# Nanobody replacements against a MoaD/ThiS family protein

A glutamate on one of the target's helices stands out at this site, ringed in the starting model by aromatic and positively charged side chains of the binder. The target is a MoaD/ThiS family protein from a Deltaproteobacteria bacterium, and the binder is a nanobody. Every structure and outcome described here is computed rather than measured.

Target sequence: MARVRVKLAGMIERRMVNQVYEEELEKELRLKELFERLDKKGGRSKRYFKQMLKLPIQPVLLINGEQSDLPEALEKVVKDGDEIALLMPMAGG

Starting nanobody: DVQLQESGGGLVQAGGSLRLSCAASGSISSFRAIGWWRQAPGKEREFVARIDRFGKIKLADSVKGRFTISIDSAENTLALQMNRLKPEDTAVYYCFAWDGDTYWGQGTQVTVSS

The two are predicted to dock like this:
């Protein structure tokens, strides 16, 4: 059983989205499955993780404060205590 | 609907070479990443290599210097050239594509005998 915190932030369809989720996982989930689970809770019009991953500018994925490569990090198993952020990249630095 | 089909797997002796191909039903240039994963018996699926839409390549440390990934845009195929094969490379090799969603092929068996 894992407790995880997920942050999603960025501009989606000209609207700023800033969401924080706290989840208890009773079974092992890969990161992509966690994002799908969170999107299902928000309903079809609010599939923010899917929308963020499909944006023309690829988002930044942080796991415990460190940048992880997409798409391969999506296949990794989420661990207890993980802090995950999917963020719109900063322009120009 | 995206379909990926691997070919080129087989049995090869250690030190040998093998070339895998992956044919895609849609344009390969439309994906953000395309590449290969593998799964050995009793192990979790392992990243091998990918190439992104800008041509940037990432290889797993275990295959660097031995494997080369490439795209043939004219044939709409992805290739994995595997040289100096080791028994540890024995696995089912899966083609994958990613555009925000992940698509997998059915896999092709590679067996490296000592």
């Amino acid at each position: 059983m894992a407790r995880v915190r997920v942050k999603l932030a960025g501009m989606i369809e000209r609207r700023m989205v800033n969401q924080v989720y706290e989840e208890e996982l009773e079974k092992e989930l890969r990161l992509k499955e966690l994002f799908e689970r969170l999107d299902k809770k928000g309903g079809r019009s609010k599939r923010y993780f899917k929308q963020m991953l499909k944006l023309p500018i690829q988002p930044v994925l942080l796991i415990n404060g460190e940048q992880s490569d997409l798409p391969e990090a999506l296949e990794k198993v989420v661990k207890d205590g993980d802090e995950i952020a999917l963020l719109m990249p900063m322009a120009g630095g | 609907d995206v379909q990926l089909q691997e070919s080129g797997g087989g049995l090869v002796q250690a030190g040998g070479s093998l070339r895998l191909s992956c044919a895609a039903s849609g344009s390969i240039s439309s994906f953000r990443a395309i590449g290969w994963w593998r799964q050995a018996p009793g192990k979790e699926r392992e990243f091998v290599a990918r190439i992104d839409r800008f041509g940037k390549i990432k290889l797993a440390d275990s295959v660097k210097g031995r494997f080369t990934i490439s795209i043939d845009s004219a044939e709409n195929t992805l290739a994995l050239q595997m040289n100096r094969l080791k028994p540890e490379d024995t696995a089912v090799y899966y083609c994958f594509a990613w555009d925000g969603d992940t698509y997998w092929g059915q896999g092709t068996q590679v067996t490296v005998s000592s």

Numbering runs sequentially along each chain, without an antibody numbering scheme. The glutamate is target Glu72, whose helix also carries Pro71, Leu74 and Glu75. The site extends across helical Lys50, Leu53 and Lys54 to the loop from Leu55 to Gln58. Each variant is compared with the template, the best design so far.

## Tryptophan 98 to tyrosine

Q: What happens when CDR3 tryptophan 98 becomes tyrosine?

A: The replacement is predicted to be harmless, and the template stays. Tryptophan rests against target Gln58, Leu70, Pro71 and Leu74, while the smaller ring keeps only Pro71 and Leu74. Binder Arg53 also loses its hydrogen bond to the target's Pro56 backbone, and binder Lys58 its packing against target Asp69. The contacts do not explain why these losses cost nothing.

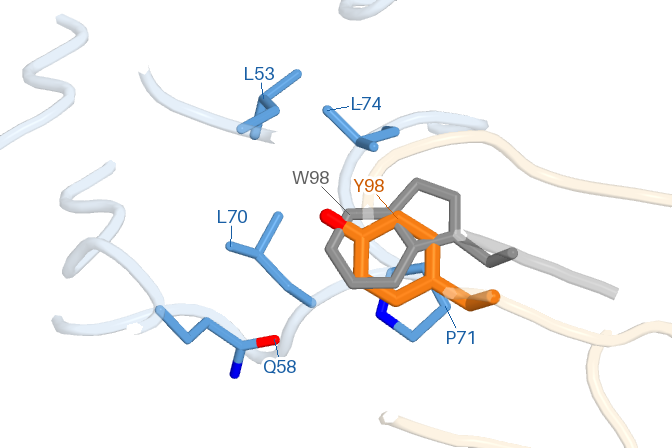
Tryptophan 98 to tyrosine near target Gln58, Leu70, Pro71 and Leu74, with the old side chain gray, the new one orange and target residues blue. Here and below, any dashes link polar atoms that lie close in one sampled model; the text follows the consensus of the predictions, so the two can differ.

## Arginine 50 to serine

Q: How does changing CDR2 arginine 50 to serine fare?

A: It is predicted to diminish binding greatly. Arginine forms a salt bridge with target Glu72, whereas the serine variant cannot be placed reliably on the target. Serine is short and neutral, so it probably leaves that carboxylate without an important partner.

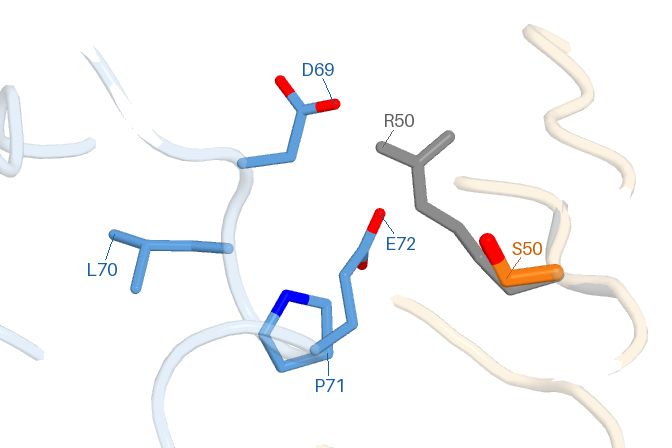
Arginine 50 to serine, laid onto the earlier pose, near target Asp69, Leu70, Pro71 and Glu72.

## Aspartate 101 to asparagine

Q: What comes of changing CDR3 aspartate 101 to asparagine?

A: The variant ranks worse. Aspartate pairs with target Lys50 and Lys54, and with asparagine the binding position becomes uncertain. Because the two side chains are nearly the same shape, the missing negative charge is the likely cause.

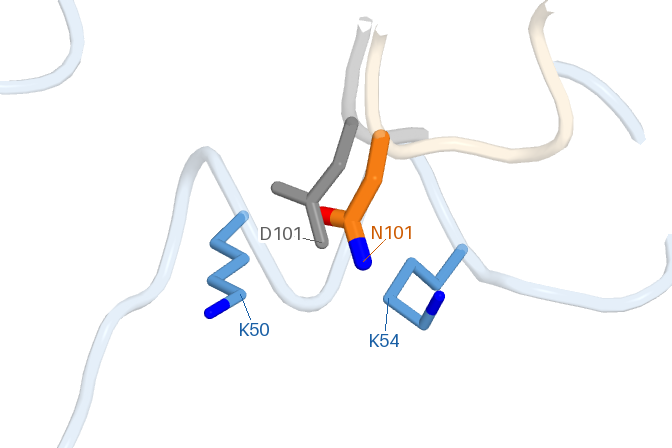
Aspartate 101 to asparagine beside target Lys50 and Lys54.

## Alanine 33 to glutamine

Q: And CDR1 alanine 33 to glutamine?

A: This comes out behind in the prediction. Alanine's methyl group lies against target Pro71, while glutamine yields no dependable model of the complex. A longer, polar side chain may fit poorly so close to the proline ring.

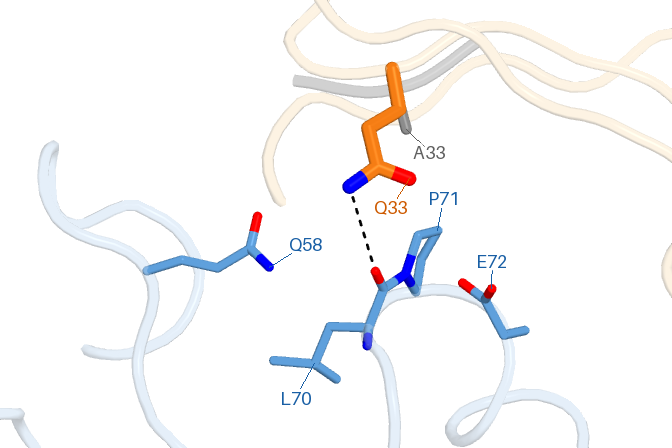
Alanine 33 to glutamine near target Gln58, Leu70, Pro71 and Glu72.

## Arginine 32 to phenylalanine

Q: What follows from changing CDR1 arginine 32 to phenylalanine?

A: It is predicted to boost binding, and the variant becomes the template. Arginine touches target Lys54 and hydrogen bonds to the backbone of Leu53, Lys54 and Leu55. Phenylalanine gives up those bonds and lies against Lys54, Pro56 and Gln58. Binder Trp98 gains contact with target Leu53 and a hydrogen bond to Gln58 but leaves Leu70, and binder Ala33 loses its packing with target Pro71.

A flat ring plausibly suits this loop, and removing a positive charge beside a target lysine may also help.

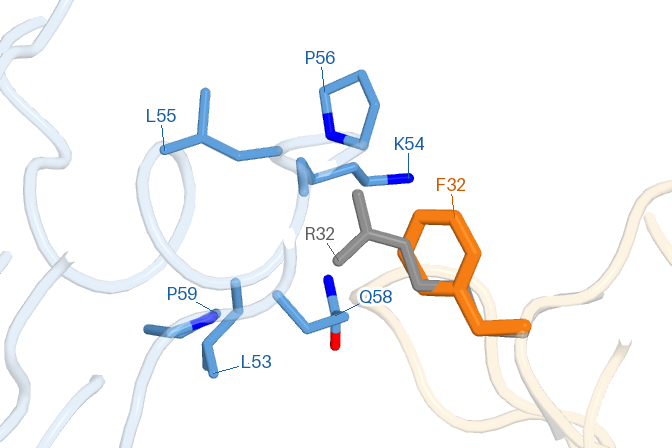
Arginine 32 to phenylalanine near target Leu53, Lys54, Leu55, Pro56 and Gln58.

## Tyrosine 103 to phenylalanine

Q: What is the effect of changing CDR3 tyrosine 103 to phenylalanine?

A: The ranking is essentially unchanged, so the template keeps tyrosine. That residue only grazes target Lys54, and phenylalanine makes no lasting contact. The hydroxyl group appears to contribute little.

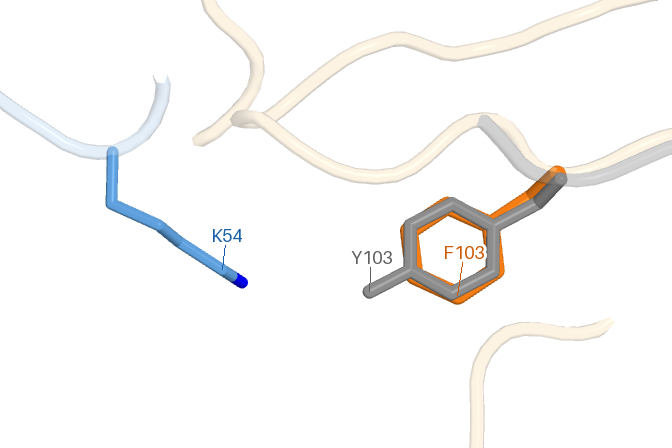
Tyrosine 103 to phenylalanine near target Lys54.

## Phenylalanine 96 to valine

Q: How does CDR3 phenylalanine 96 to valine turn out?

A: The variant is far inferior by the score. Phenylalanine sits against target Pro71, and with valine the prediction finds no convincing arrangement. Aromatic faces pair well with proline rings, and valine, although hydrophobic, probably lacks the reach and breadth to substitute.

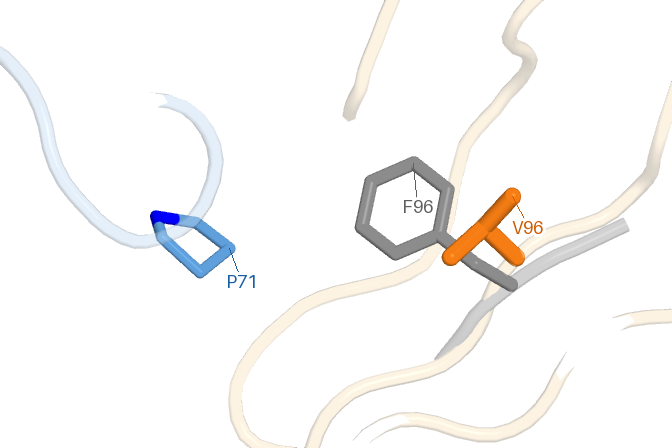
Phenylalanine 96 to valine beside target Pro71.

## Tryptophan 98 to tyrosine, alongside Phe32

Q: What does CDR3 tryptophan 98 to tyrosine do in a template carrying Phe32?

A: It is predicted to be helpful and is carried forward. Here tryptophan touches target Leu53, Pro71 and Leu74 and hydrogen bonds to Gln58. Tyrosine drops Leu53, keeps the rest and also packs against Gln58. Binder Ala33 returns to target Pro71, and binder Trp104 to target Glu75.

The same replacement made no difference alongside Arg32, so its value depends on context. Binder Phe32 also meets target Gln58, and perhaps the smaller ring shares that space more comfortably.

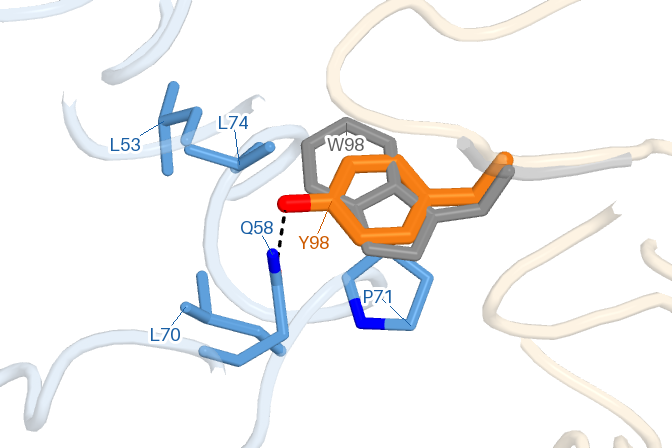
Tryptophan 98 to tyrosine near target Leu53, Gln58, Leu70, Pro71 and Leu74.

## Glycine 100 to aspartate

Q: What happens when CDR3 glycine 100 becomes aspartate?

A: The prediction puts this variant far behind. Glycine brushes target Leu53 and Lys54, while aspartate leaves the docking unresolved. An acid near a lysine might seem attractive, but the loop may need glycine's small size or backbone freedom. Charge repulsion from the flanking binder Asp99 and Asp101 is another possibility.

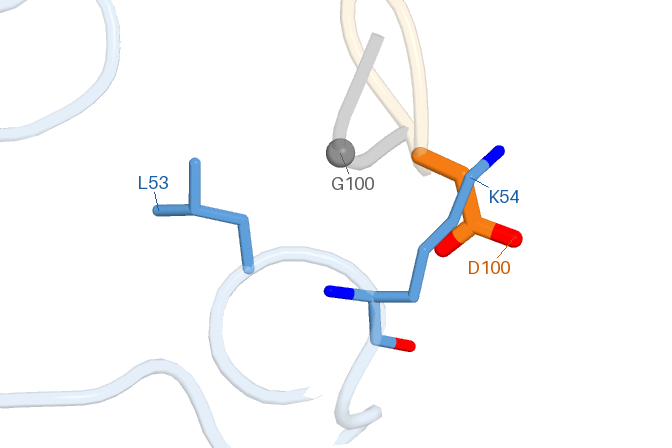
Glycine 100 to aspartate, laid onto the earlier pose, near target Leu53 and Lys54.

## Serine 29 to leucine

Q: How does CDR1 serine 29 to leucine compare?

A: It ranks about level and is not adopted. Neither residue holds a contact with the target, so the added hydrophobic surface apparently has nothing to cover.

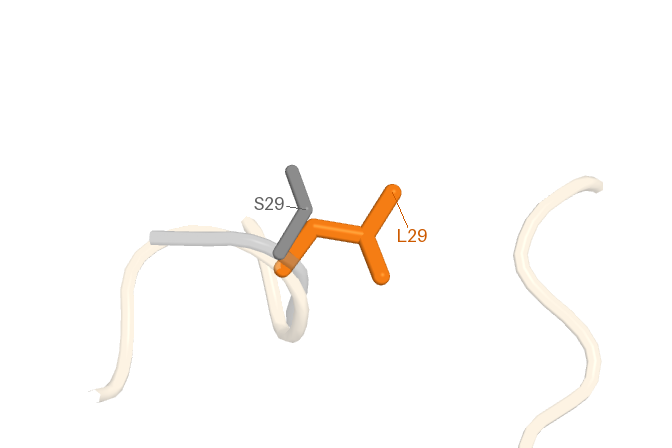
Serine 29 to leucine, with no target residue close enough to draw.

## Serine 30 to glycine

Q: And CDR1 serine 30 to glycine?

A: This is predicted to be harmless, leaving the template as it is. Neither residue engages the target consistently, and any extra loop flexibility seems to matter little.

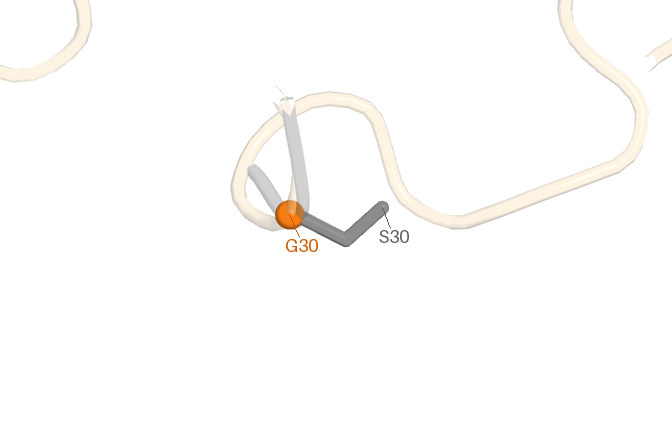
Serine 30 to glycine, with no target residue near enough to show.

## Aspartate 99 to methionine

Q: What comes of changing CDR3 aspartate 99 to methionine?

A: The replacement is predicted to be very harmful. Aspartate holds target Lys54 through both a salt bridge and a backbone hydrogen bond, whereas methionine hardly reaches it. As with binder position 101, this lysine seems to need a charged partner.

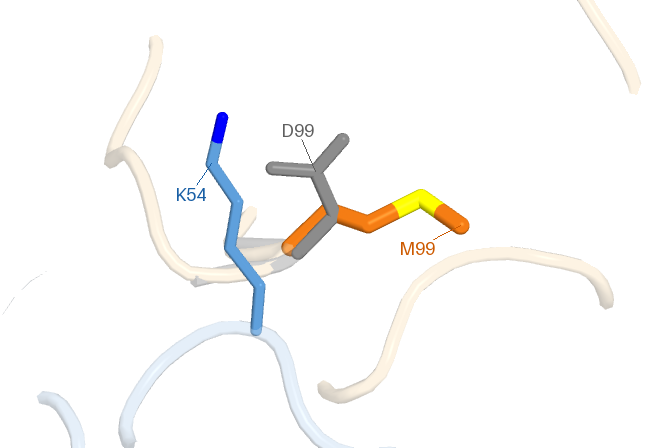
Aspartate 99 to methionine beside target Lys54.

## Threonine 102 to glycine

Q: What is the effect of changing CDR3 threonine 102 to glycine?

A: The variant is inferior by the score. Threonine makes only glancing contact with target Lys32 and Glu75, and glycine makes none that persists. Packing is also lost between binder Lys58 and target Glu72, and between binder Tyr98 and target Gln58. Glycine may loosen CDR3 enough to disturb contacts elsewhere.

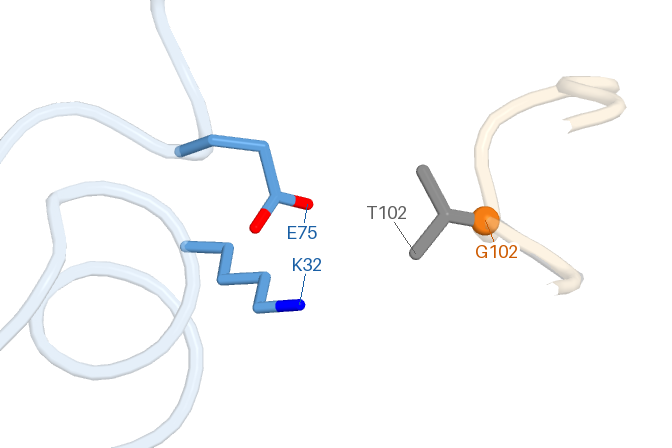
Threonine 102 to glycine near target Lys32 and Glu75.

## Isoleucine 34 to threonine

Q: What follows from changing CDR1 isoleucine 34 to threonine?

A: It comes out ahead in the prediction and joins the template. Neither residue has a stable target contact. However, binder Arg50 gains a salt bridge with target Asp69 and packs against Glu72, while binder Ala33 and Lys58 lose their packing with target Pro71 and Glu72, respectively. The benefit is presumably indirect, with the smaller side chain letting nearby residues settle differently.

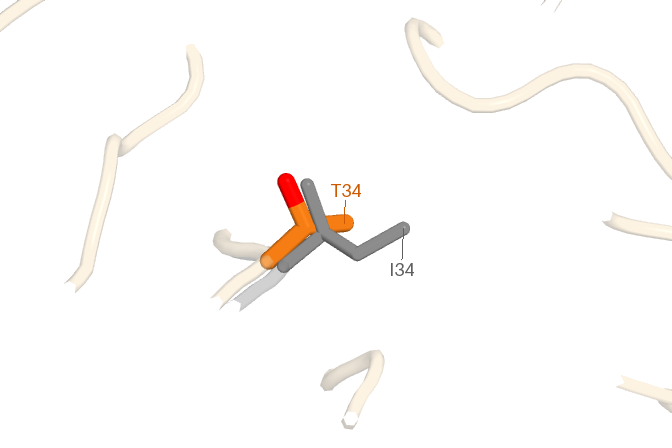
Isoleucine 34 to threonine, with no target residue close enough to draw.

## Isoleucine 28 to leucine

Q: How does CDR1 isoleucine 28 to leucine fare?

A: Predicted binding is about the same, and isoleucine stays. These residues are similar in size and chemistry, and neither maintains contact with the target.

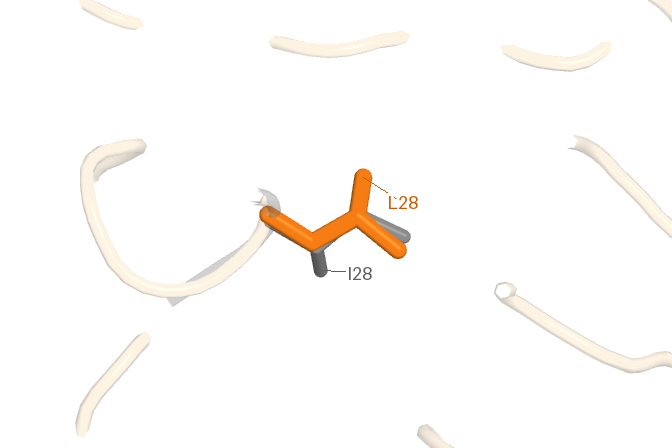
Isoleucine 28 to leucine, with no target residue near enough to show.

## Alanine 33 to tyrosine

Q: What happens when CDR1 alanine 33 becomes tyrosine?

A: The variant ranks worse. Alanine now just skims target Pro71, whereas tyrosine presses against it. Binder Arg50 gains a hydrogen bond to the target's Leu70 backbone and binder Lys58 regains packing with target Glu72, but binder Tyr98 loses its packing with target Gln58. Added contacts therefore need not help. Together with the glutamine result, this suggests that larger side chains here crowd their neighbors.

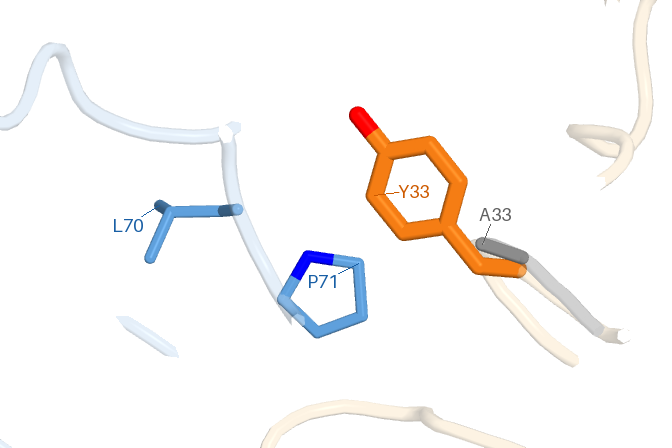
Alanine 33 to tyrosine near target Leu70 and Pro71.

## Arginine 50 to leucine

Q: How does CDR2 arginine 50 to leucine turn out?

A: It is predicted to diminish binding sharply. Arginine forms salt bridges with target Asp69 and Glu72 and lies along Glu72. With leucine, the nanobody adopts a different pose, in which this residue meets target Gln67. Neither small, polar serine nor hydrophobic leucine substitutes for arginine, pointing to a need for a long, positively charged side chain.

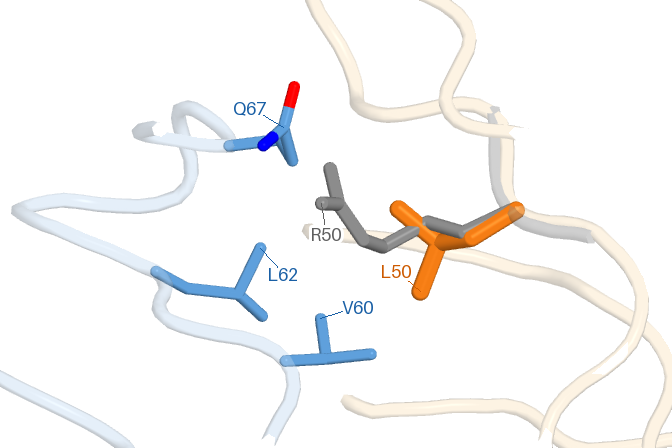
Arginine 50 to leucine, with the old binder laid onto the new pose, near target Val60, Leu62 and Gln67.

## Phenylalanine 32 to isoleucine

Q: What comes of changing CDR1 phenylalanine 32 to isoleucine?

A: This is predicted to be harmful. Phenylalanine covers target Lys54, Leu55, Pro56 and Gln58, but isoleucine reaches only Lys54 and Gln58. Binder Asp99 gains a backbone hydrogen bond to target Lys54. Meanwhile, binder Arg50 loses its salt bridge to target Asp69, binder Arg53 its hydrogen bond to target Pro56, and binder Tyr98 its packing with target Gln58. The ring's breadth seems to matter beyond simple hydrophobicity.

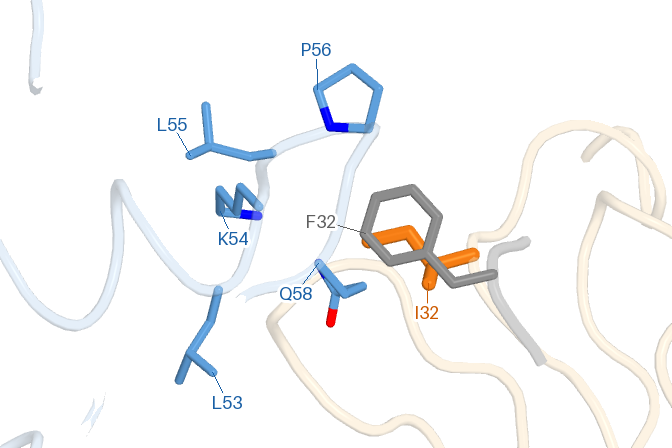
Phenylalanine 32 to isoleucine near target Leu53, Lys54, Leu55, Pro56 and Gln58.

## The resulting design

The best design combines arginine 32 to phenylalanine, tryptophan 98 to tyrosine and isoleucine 34 to threonine. It ranks far better than the starting nanobody, and its predicted interface is moderately confident.

Final nanobody: DVQLQESGGGLVQAGGSLRLSCAASGSISSFFATGWWRQAPGKEREFVARIDRFGKIKLADSVKGRFTISIDSAENTLALQMNRLKPEDTAVYYCFAYDGDTYWGQGTQVTVSS

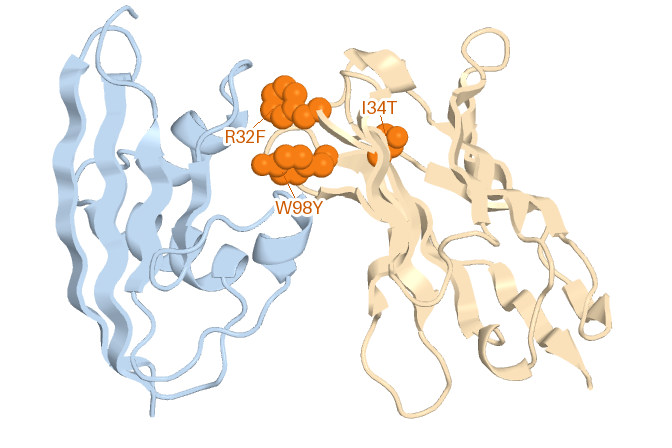
The whole final complex, with the target pale blue, the binder pale orange and side chains that differ from the start as orange spheres.

## What this target wants from a binder

The predictions favor complementary charges on both sides of the site. Binder Arg50 pairs with target Asp69 and Glu72, while binder Asp99 and Asp101 meet target Lys54, with Asp101 also reaching Lys50.

Between these patches, the predictions favor aromatic rings: binder Phe32 over the target's Lys54 to Gln58 stretch, Phe96 against target Pro71 and, with Phe32 present, Tyr98 against target Gln58, Pro71 and Leu74. Binder Trp37, Phe47, Arg53, Lys58 and Trp104 add modelled contacts, though no variant tests them.

Around this core, the binder does best in the predictions with small residues at 33 and 100 and threonine at 34 and 102. The replacements tried at 28, 29, 30 and 103 make little difference. The changes to avoid are neutralizing binder positions 50, 99 or 101, trading the rings at 32 or 96 for branched aliphatic side chains, enlarging 33 or 100, and putting glycine at 102.